Side-chain swaps in a minibinder against the acetolactate synthase small subunit

The target is the acetolactate synthase small subunit, or possibly one domain of it.

Target sequence: MQTEKYTITMLVENEPGVTARVTGLFASRGYNIETICGAPTANPEMSRITITTNASPEQVEQIMKQVRRLVNVIKVRDMTGDDAVRREMAMICVKAQEPHRAEIQRIVENFRARVVDTGQSHYIIEATGSMEKIGALLRLLEPMGIKKVARSGILALYREPG

Starting binder sequence: GSSASEGSYYYPMTRDGDDVSLSASYSKDGKEASLNMEFDAKDKSDAEFNAFLAEFADAVSNGDIERARELAEEFAKQ

All structures and effects on binding here are a model's predictions, and none has been measured.

Trial 1 swaps the binder's tyrosine 9 to leucine, arginine 15 to asparagine and glutamate 38 to alanine. Tyr9, in the first strand, hydrogen bonds to target Asn14 and Ser47 and lies against Gly38, Ala39 and Pro40. Arg15 pairs backbones with target Glu34, and Glu38, in the third strand, hydrogen bonds to target Val149's backbone. Predicted affinity falls sharply, so the starting design remains the template, meaning the best so far. The variant has no reliable pose, though the side-chain hydrogen bonds it gives up may matter.

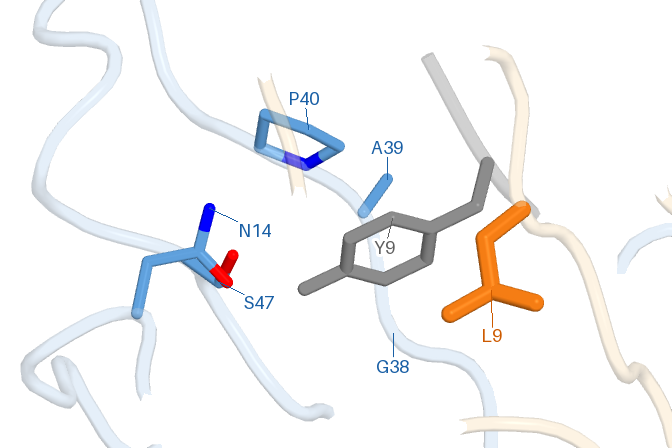
Tyrosine 9 to leucine near target Asn14, Pro40 and Ser47, with the old side chain gray, the new one orange and target residues blue. Only one of the repeated predictions is pictured each time, with dashes for its possible hydrogen bonds; the text goes by what most predictions agree on, which may be fewer bonds.

Trial 2 changes tyrosine 10 to phenylalanine, methionine 13 to alanine and glutamate 38 to serine. On the target, Tyr10 touches Cys37 and hydrogen bonds to the Ser152 backbone, Met13 rests on Ile33, Thr35 and Ile36, and Glu38 holds Val149. This ranks worse. Its placement is uncertain, and all three swaps trim away contacting atoms, so none can be singled out.

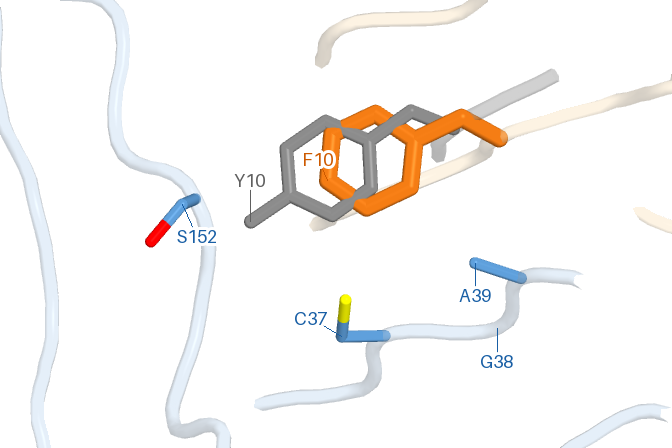
Tyrosine 10 to phenylalanine beside target Cys37, Ala39 and Ser152.

Trial 3 combines tyrosine 9 to arginine, aspartate 16 to tyrosine and alanine 57 to aspartate. Tyr9 covers target Gly38 to Pro40, Asp16 grazes target Met131 and Arg151, and Ala57, in the helix, meets target Thr19. The set is predicted to diminish binding greatly. No trustworthy complex emerges, but putting charges where a ring and a methyl group sat could be costly.

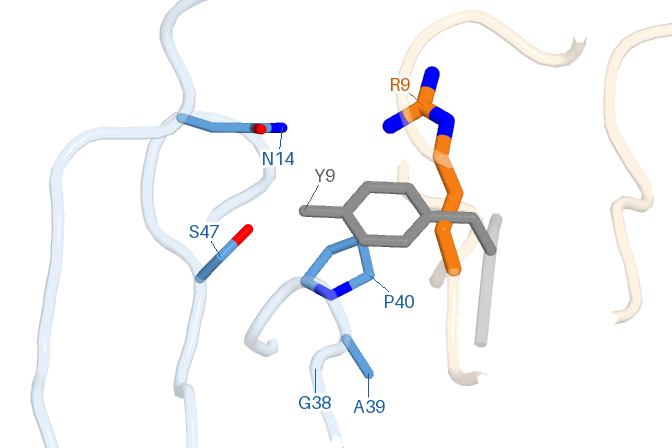
Tyrosine 9 to arginine, overlaid on the template's pose, near target Asn14, Pro40 and Ser47.

Trial 4 takes threonine 14 to glutamine, asparagine 36 to isoleucine and alanine 57 to glutamine. Thr14 sits against target Thr35 and Arg151 and hydrogen bonds to Glu88. Asn36 just brushes target Ala150, and Ala57 touches target Thr19. The result is computed to be strongly unfavorable. The model cannot place it with confidence; perhaps glutamine is too long for sites that held short residues.

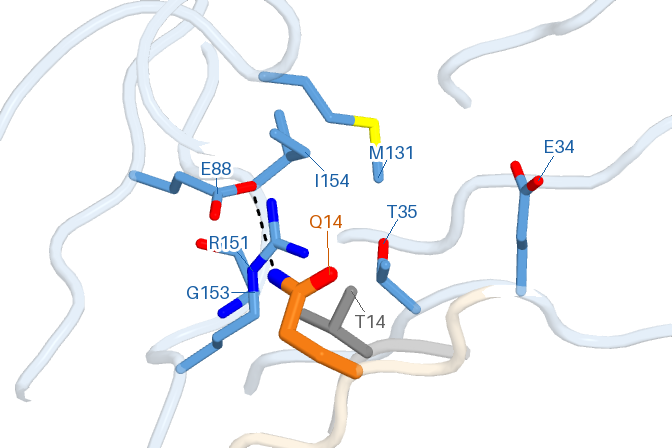
Threonine 14 to glutamine among target Thr35, Glu88 and Arg151.

Trial 5 is a single swap, tyrosine 11 to phenylalanine. Tyr11 lies against target Thr19, Ile36 and Gly38, hydrogen bonds to Thr19 and pairs backbones with Gly38. Predicted affinity is essentially unchanged, and the template stays. Phe11 keeps everything except the bond to Thr19, suggesting that the ring and backbone do most of the work.

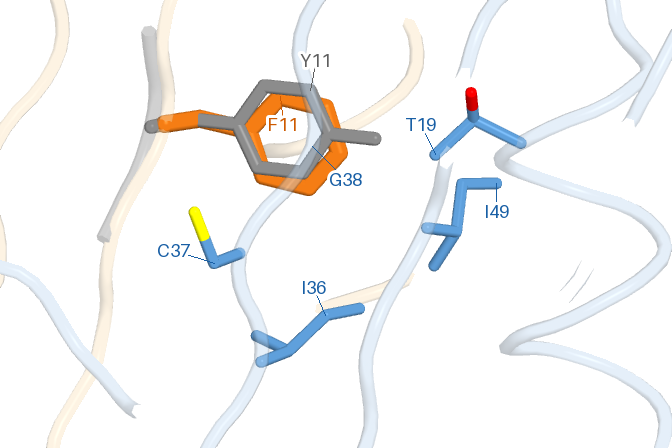
Tyrosine 11 to phenylalanine against target Thr19, Ile36 and Gly38.

Trial 6 swaps tyrosine 11 to proline and aspartate 58 to proline. Tyr11 pairs with target Gly38, while Asp58, in the helix, hydrogen bonds to the backbone of target Gly17. The variant ranks far worse and finds no dependable pose. Proline lacks a backbone NH, so it could disrupt both strand pairing and the helix.

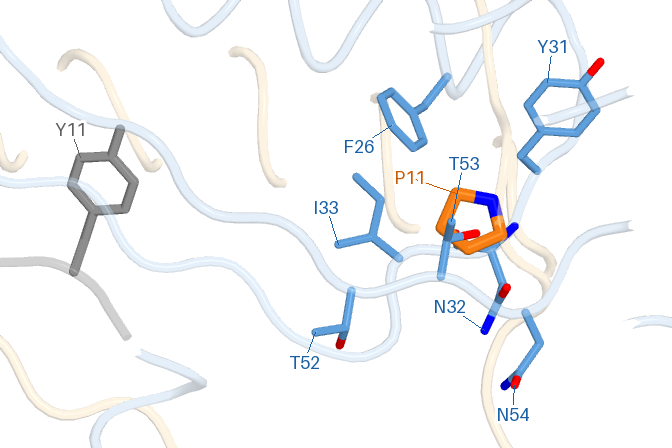
Tyrosine 11 to proline, superimposed on the template's pose, with target Phe26, Tyr31 and Ile33.

Trial 7 changes asparagine 36 to tyrosine and glutamate 38 to threonine, both in the third strand. Asn36 skims target Ala150, and Glu38 bonds to the target Val149 backbone. Predicted affinity falls. The new contacts are unresolved, although threonine may be too short to stand in for glutamate.

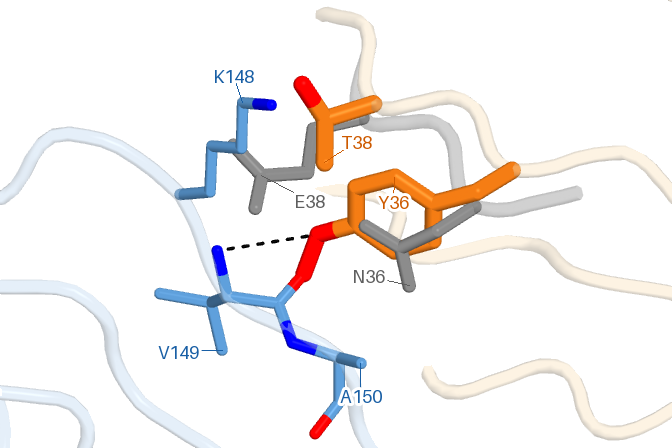
Asparagine 36 to tyrosine and glutamate 38 to threonine by target Lys148, Val149 and Ala150.

Trial 8 tests alanine 54 to lysine. Ala54 faces Ala20 and Thr23 on a target helix. The swap is computed to be unfavorable. There is no firm pose to inspect, but a long, charged side chain seems a poor match for closely spaced helices.

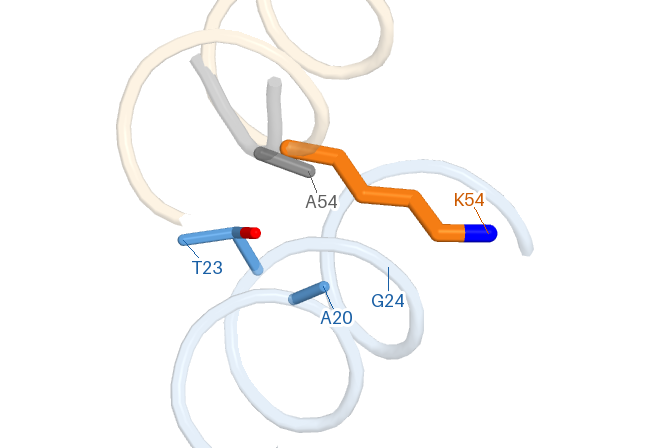
Alanine 54 to lysine opposite target Ala20, Thr23 and Gly24.

Trial 9 pairs tyrosine 11 to arginine with aspartate 46 to asparagine. Tyr11 covers target Thr19, Ile36 and Gly38, whereas Asp46, in the helix, hardly reaches target Gly30 and Asn32. Predicted affinity drops steeply, and the pose is unreliable. Replacing the ring with a charge is the likelier cause, though the trial does not isolate it.

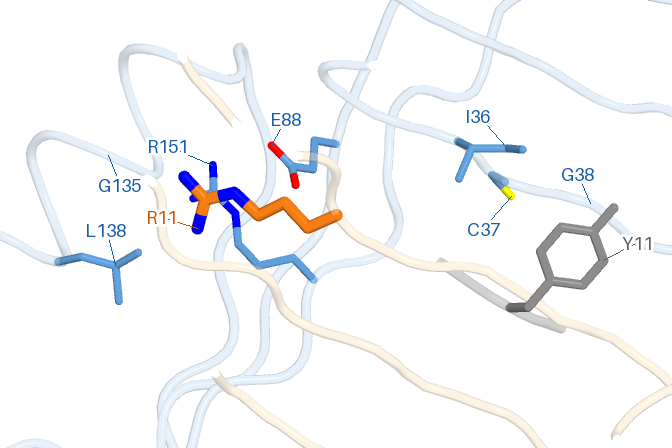
Tyrosine 11 to arginine, laid over the template's pose, with target Ile36, Glu88 and Arg151.

Trial 10 swaps proline 12 to glutamate. Pro12 rests on target Arg151 and Ser152. It ranks about level with the template, which is kept. Glu12 touches target Cys37 and Ser152 and hydrogen bonds to the Gly153 backbone, while binder Asn50 loses its hold on target Tyr31 and Ile33. The gains and losses may cancel.

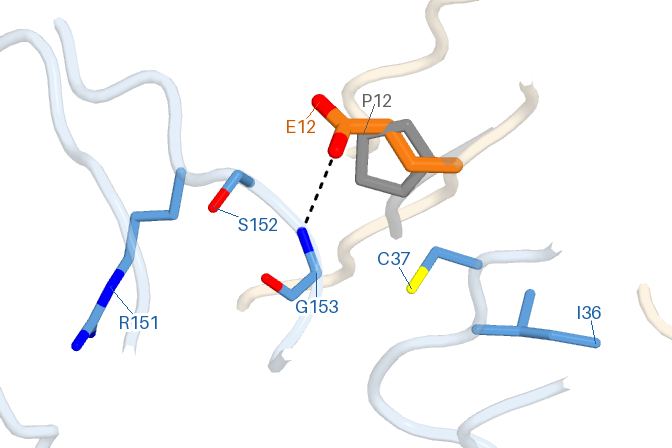
Proline 12 to glutamate near target Cys37, Arg151, Ser152 and Gly153.

Trial 11 makes two swaps, tyrosine 9 to threonine and alanine 54 to serine. Tyr9 spans target Gly38 to Pro40, and Ala54 meets target Ala20 and Thr23. Together they are predicted to diminish binding. With the pose in doubt, either the lost ring or the added polarity between the helices could be responsible.

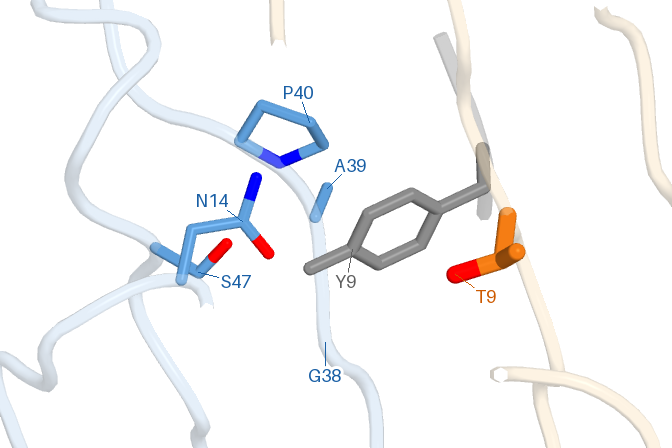
Tyrosine 9 to threonine by target Gly38, Ala39, Pro40 and Ser47.

Trial 12 takes serine 21 to glutamate and glutamate 38 to tyrosine. Ser21, in the second strand, touches target Arg151, and both old residues hydrogen bond to the target Val149 backbone. This ranks worse. No convincing pose results, but larger side chains might crowd this edge of the target and spoil those bonds.

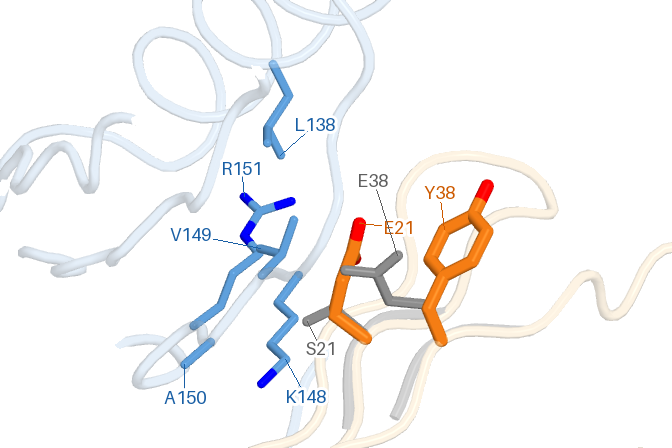
Serine 21 to glutamate and glutamate 38 to tyrosine along target Lys148 to Arg151.

Trial 13 combines tyrosine 9 to leucine, arginine 15 to lysine and asparagine 50 to isoleucine. Tyr9 bonds to target Asn14 and Ser47, and Arg15 pairs with target Glu34. Asn50, in the helix, hydrogen bonds to the backbones of target Phe26 and Tyr31 and touches Ala27 and Ile33. The combination is computed to be very unfavorable, with no settled pose. Neither leucine nor isoleucine can make side-chain hydrogen bonds, which may contribute.

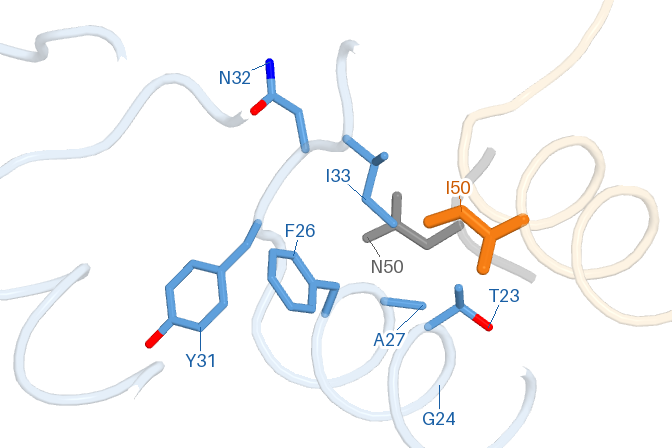
Asparagine 50 to isoleucine near target Phe26, Ala27, Tyr31 and Ile33.

Trial 14 changes alanine 54 to valine, at the helix position facing target Ala20 and Thr23. Predicted affinity rises, and this becomes the template. Val54 keeps those contacts and also reaches target Gly24, although binder Asn50 leaves target Ile33 and binder Asp58 loses its bond to target Gly17. A compact nonpolar group probably fills space that alanine leaves empty, without lysine's length or charge.

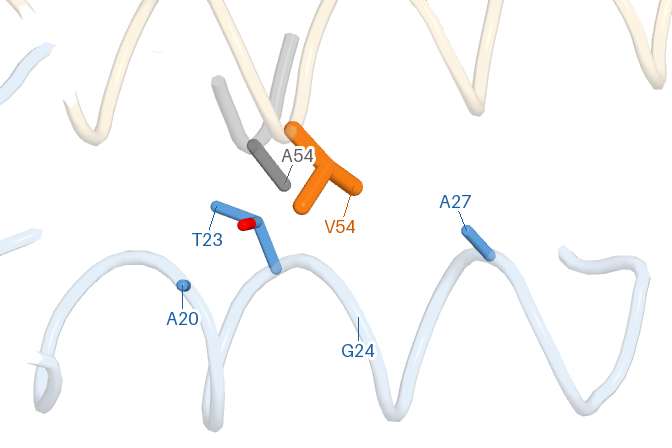
Alanine 54 to valine facing target Ala20, Thr23 and Gly24.

Trial 15 swaps tyrosine 10 to phenylalanine and tyrosine 11 to phenylalanine. Tyr10 touches target Cys37 and Ser152 and bonds to the latter's backbone; Tyr11 lies on target Thr19 and Ile36 to Gly38. The pair ranks worse. Phe10 gains target Ala39 but loses Ser152, Phe11 loses target Cys37, and binder Tyr9 slips off target Ala39 and Pro40. Since Phe11 alone was neutral in the earlier template, the missing Tyr10 hydroxyl is the main suspect.

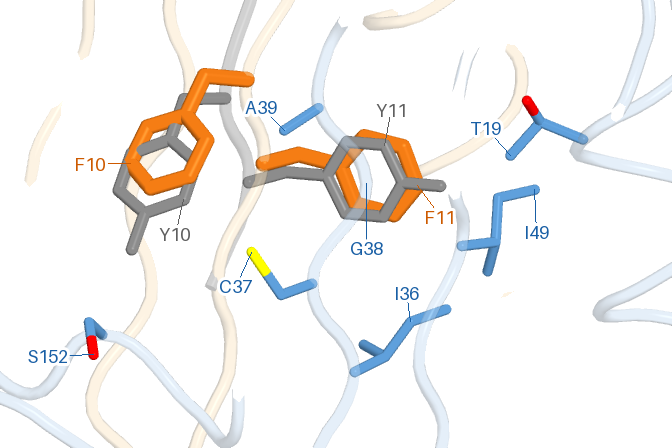
Tyrosine 10 to phenylalanine and tyrosine 11 to phenylalanine around target Thr19, Cys37, Gly38 and Ser152.

Trial 16 makes the swaps serine 2 to arginine and alanine 57 to valine. Ser2, in a loop, only grazes target Glu45, and Ala57 now makes slight contact with target Thr19. The pair is predicted to boost binding, and both enter the template. Val57 settles against target Thr19 and Thr23, while Arg2 finds no lasting partner. Binder Tyr9 regains its bond to target Asn14, and binder Tyr10 leaves target Cys37. Fuller packing between the helices is a plausible explanation, though valine is not tested alone.

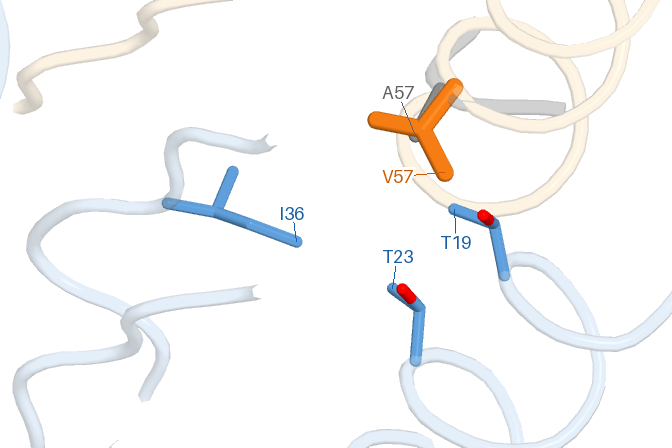
Alanine 57 to valine near target Thr19, Thr23 and Ile36.

Trial 17 changes arginine 2 to lysine and serine 21 to threonine. Arg2 has no stable target contact, and Ser21 touches target Arg151. The variant ranks better, so both swaps carry forward. Lys2 also stays free, but Thr21 meets target Val149, Ala150 and Arg151. Its extra methyl group may improve the fit while keeping the residue small.

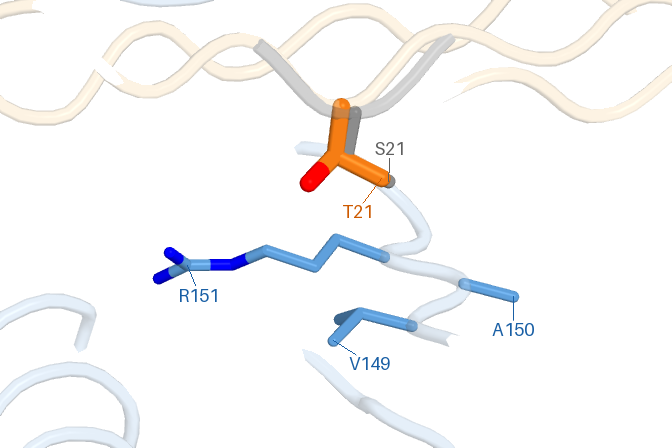
Serine 21 to threonine against target Val149, Ala150 and Arg151.

Trial 18 tests methionine 13 to alanine alone. Met13 lies on target Ile33, Thr35 and Ile36 and pairs backbones with Ile36. Predicted affinity falls a long way, and the template is unchanged. Ala13 keeps only the backbone pairing. Binder Thr14 loses its bond to target Glu88, while binder Tyr10 regains target Cys37. In this template, the methionine apparently supplies valuable nonpolar packing.

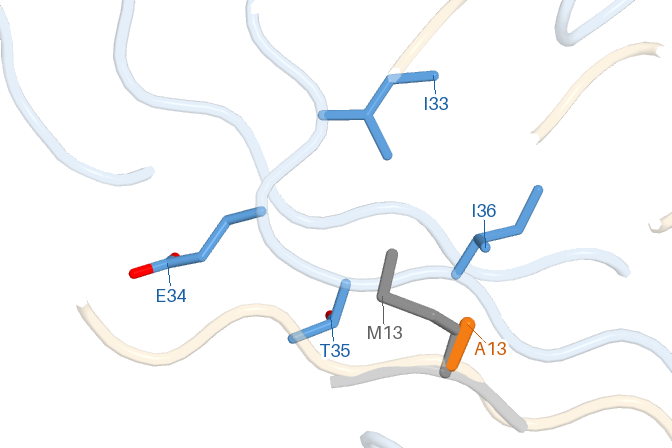
Methionine 13 to alanine over target Ile33, Thr35 and Ile36.

Trial 19 combines tyrosine 9 to tryptophan, proline 12 to alanine and methionine 13 to alanine. Tyr9 bonds to target Asn14 and Ser47 and covers Gly38 to Pro40, Pro12 touches target Ser152, and Met13 rests on target Ile33, Thr35 and Ile36. The set is computed to be favorable and becomes the template.

Trp9 gives up the hydrogen bonds but lies across target Gly38, Ala39, Pro40 and Ser47. Ala12 still touches target Ser152, and Ala13 again keeps only its backbone pairing. Binder Asn50 regains target Ile33, while binder Thr14, Asn36 and Val54 lose their links to target Glu88, Val149 and Gly24, respectively. The contacts do not explain why Ala13 is now tolerated. The larger ring, or a strand freed of proline, may compensate, but their effects cannot be separated.

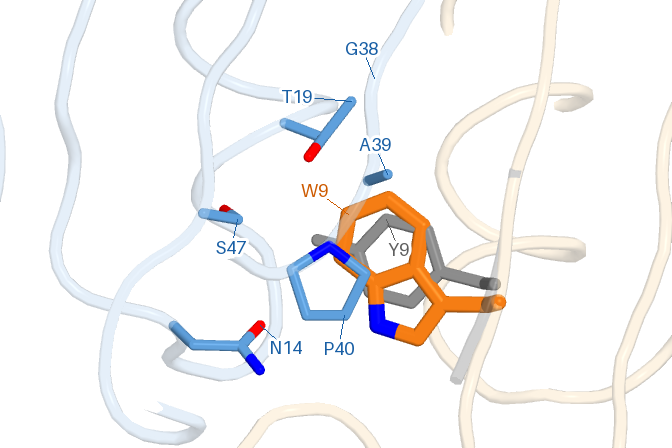
Tyrosine 9 to tryptophan near target Gly38, Ala39, Pro40 and Ser47.

This last template is the best design overall and ranks far better than the start, with a confidently predicted interface. It carries Lys2, Trp9, Ala12, Ala13, Thr21, Val54 and Val57.

Final binder sequence: GKSASEGSWYYAATRDGDDVTLSASYSKDGKEASLNMEFDAKDKSDAEFNAFLVEFVDAVSNGDIERARELAEEFAKQ

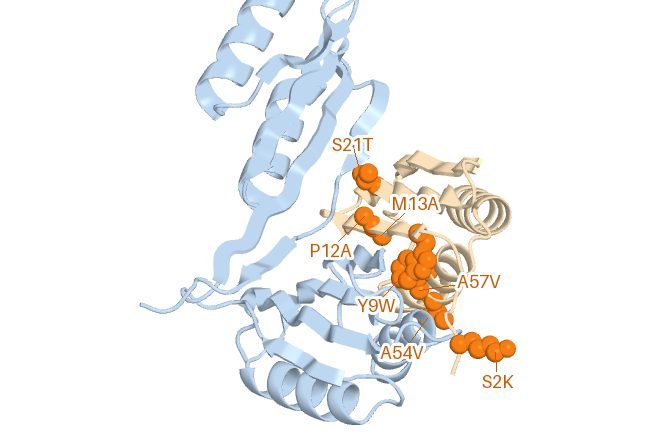
The final complex, with the target pale blue, the binder pale orange and side chains that differ from the start as orange spheres.

The predictions favor a binder strand running along target Glu34 to Gly38, paired through the backbones of binder positions 11, 13 and 15. On that strand they favor large aromatics at 9 and 11, tyrosine at 10 for the target Ser152 backbone, and threonine at 14 against target Thr35 and Arg151. Position 12 seems permissive. Shrinking Met13 is costly alone and succeeds only alongside Trp9 and Ala12.

On the binder helix, the predictions favor compact nonpolar side chains such as valine at 54 and 57, facing target Thr19, Ala20 and Thr23. Nearby, binder Leu53 covers target Ile33 and Ile36, and binder Asn50 bonds to the target Tyr31 backbone. Along target Lys148 to Arg151, the favored arrangement is threonine at binder position 21 and glutamate at 38, with binder Asp16 forming a salt bridge to Arg151.

The predictions argue against lysine at 54 and, less firmly because the swaps came in groups, against nonaromatic residues at 9 or 11, polar ones at 57, proline at 11 or 58, and replacing Glu38.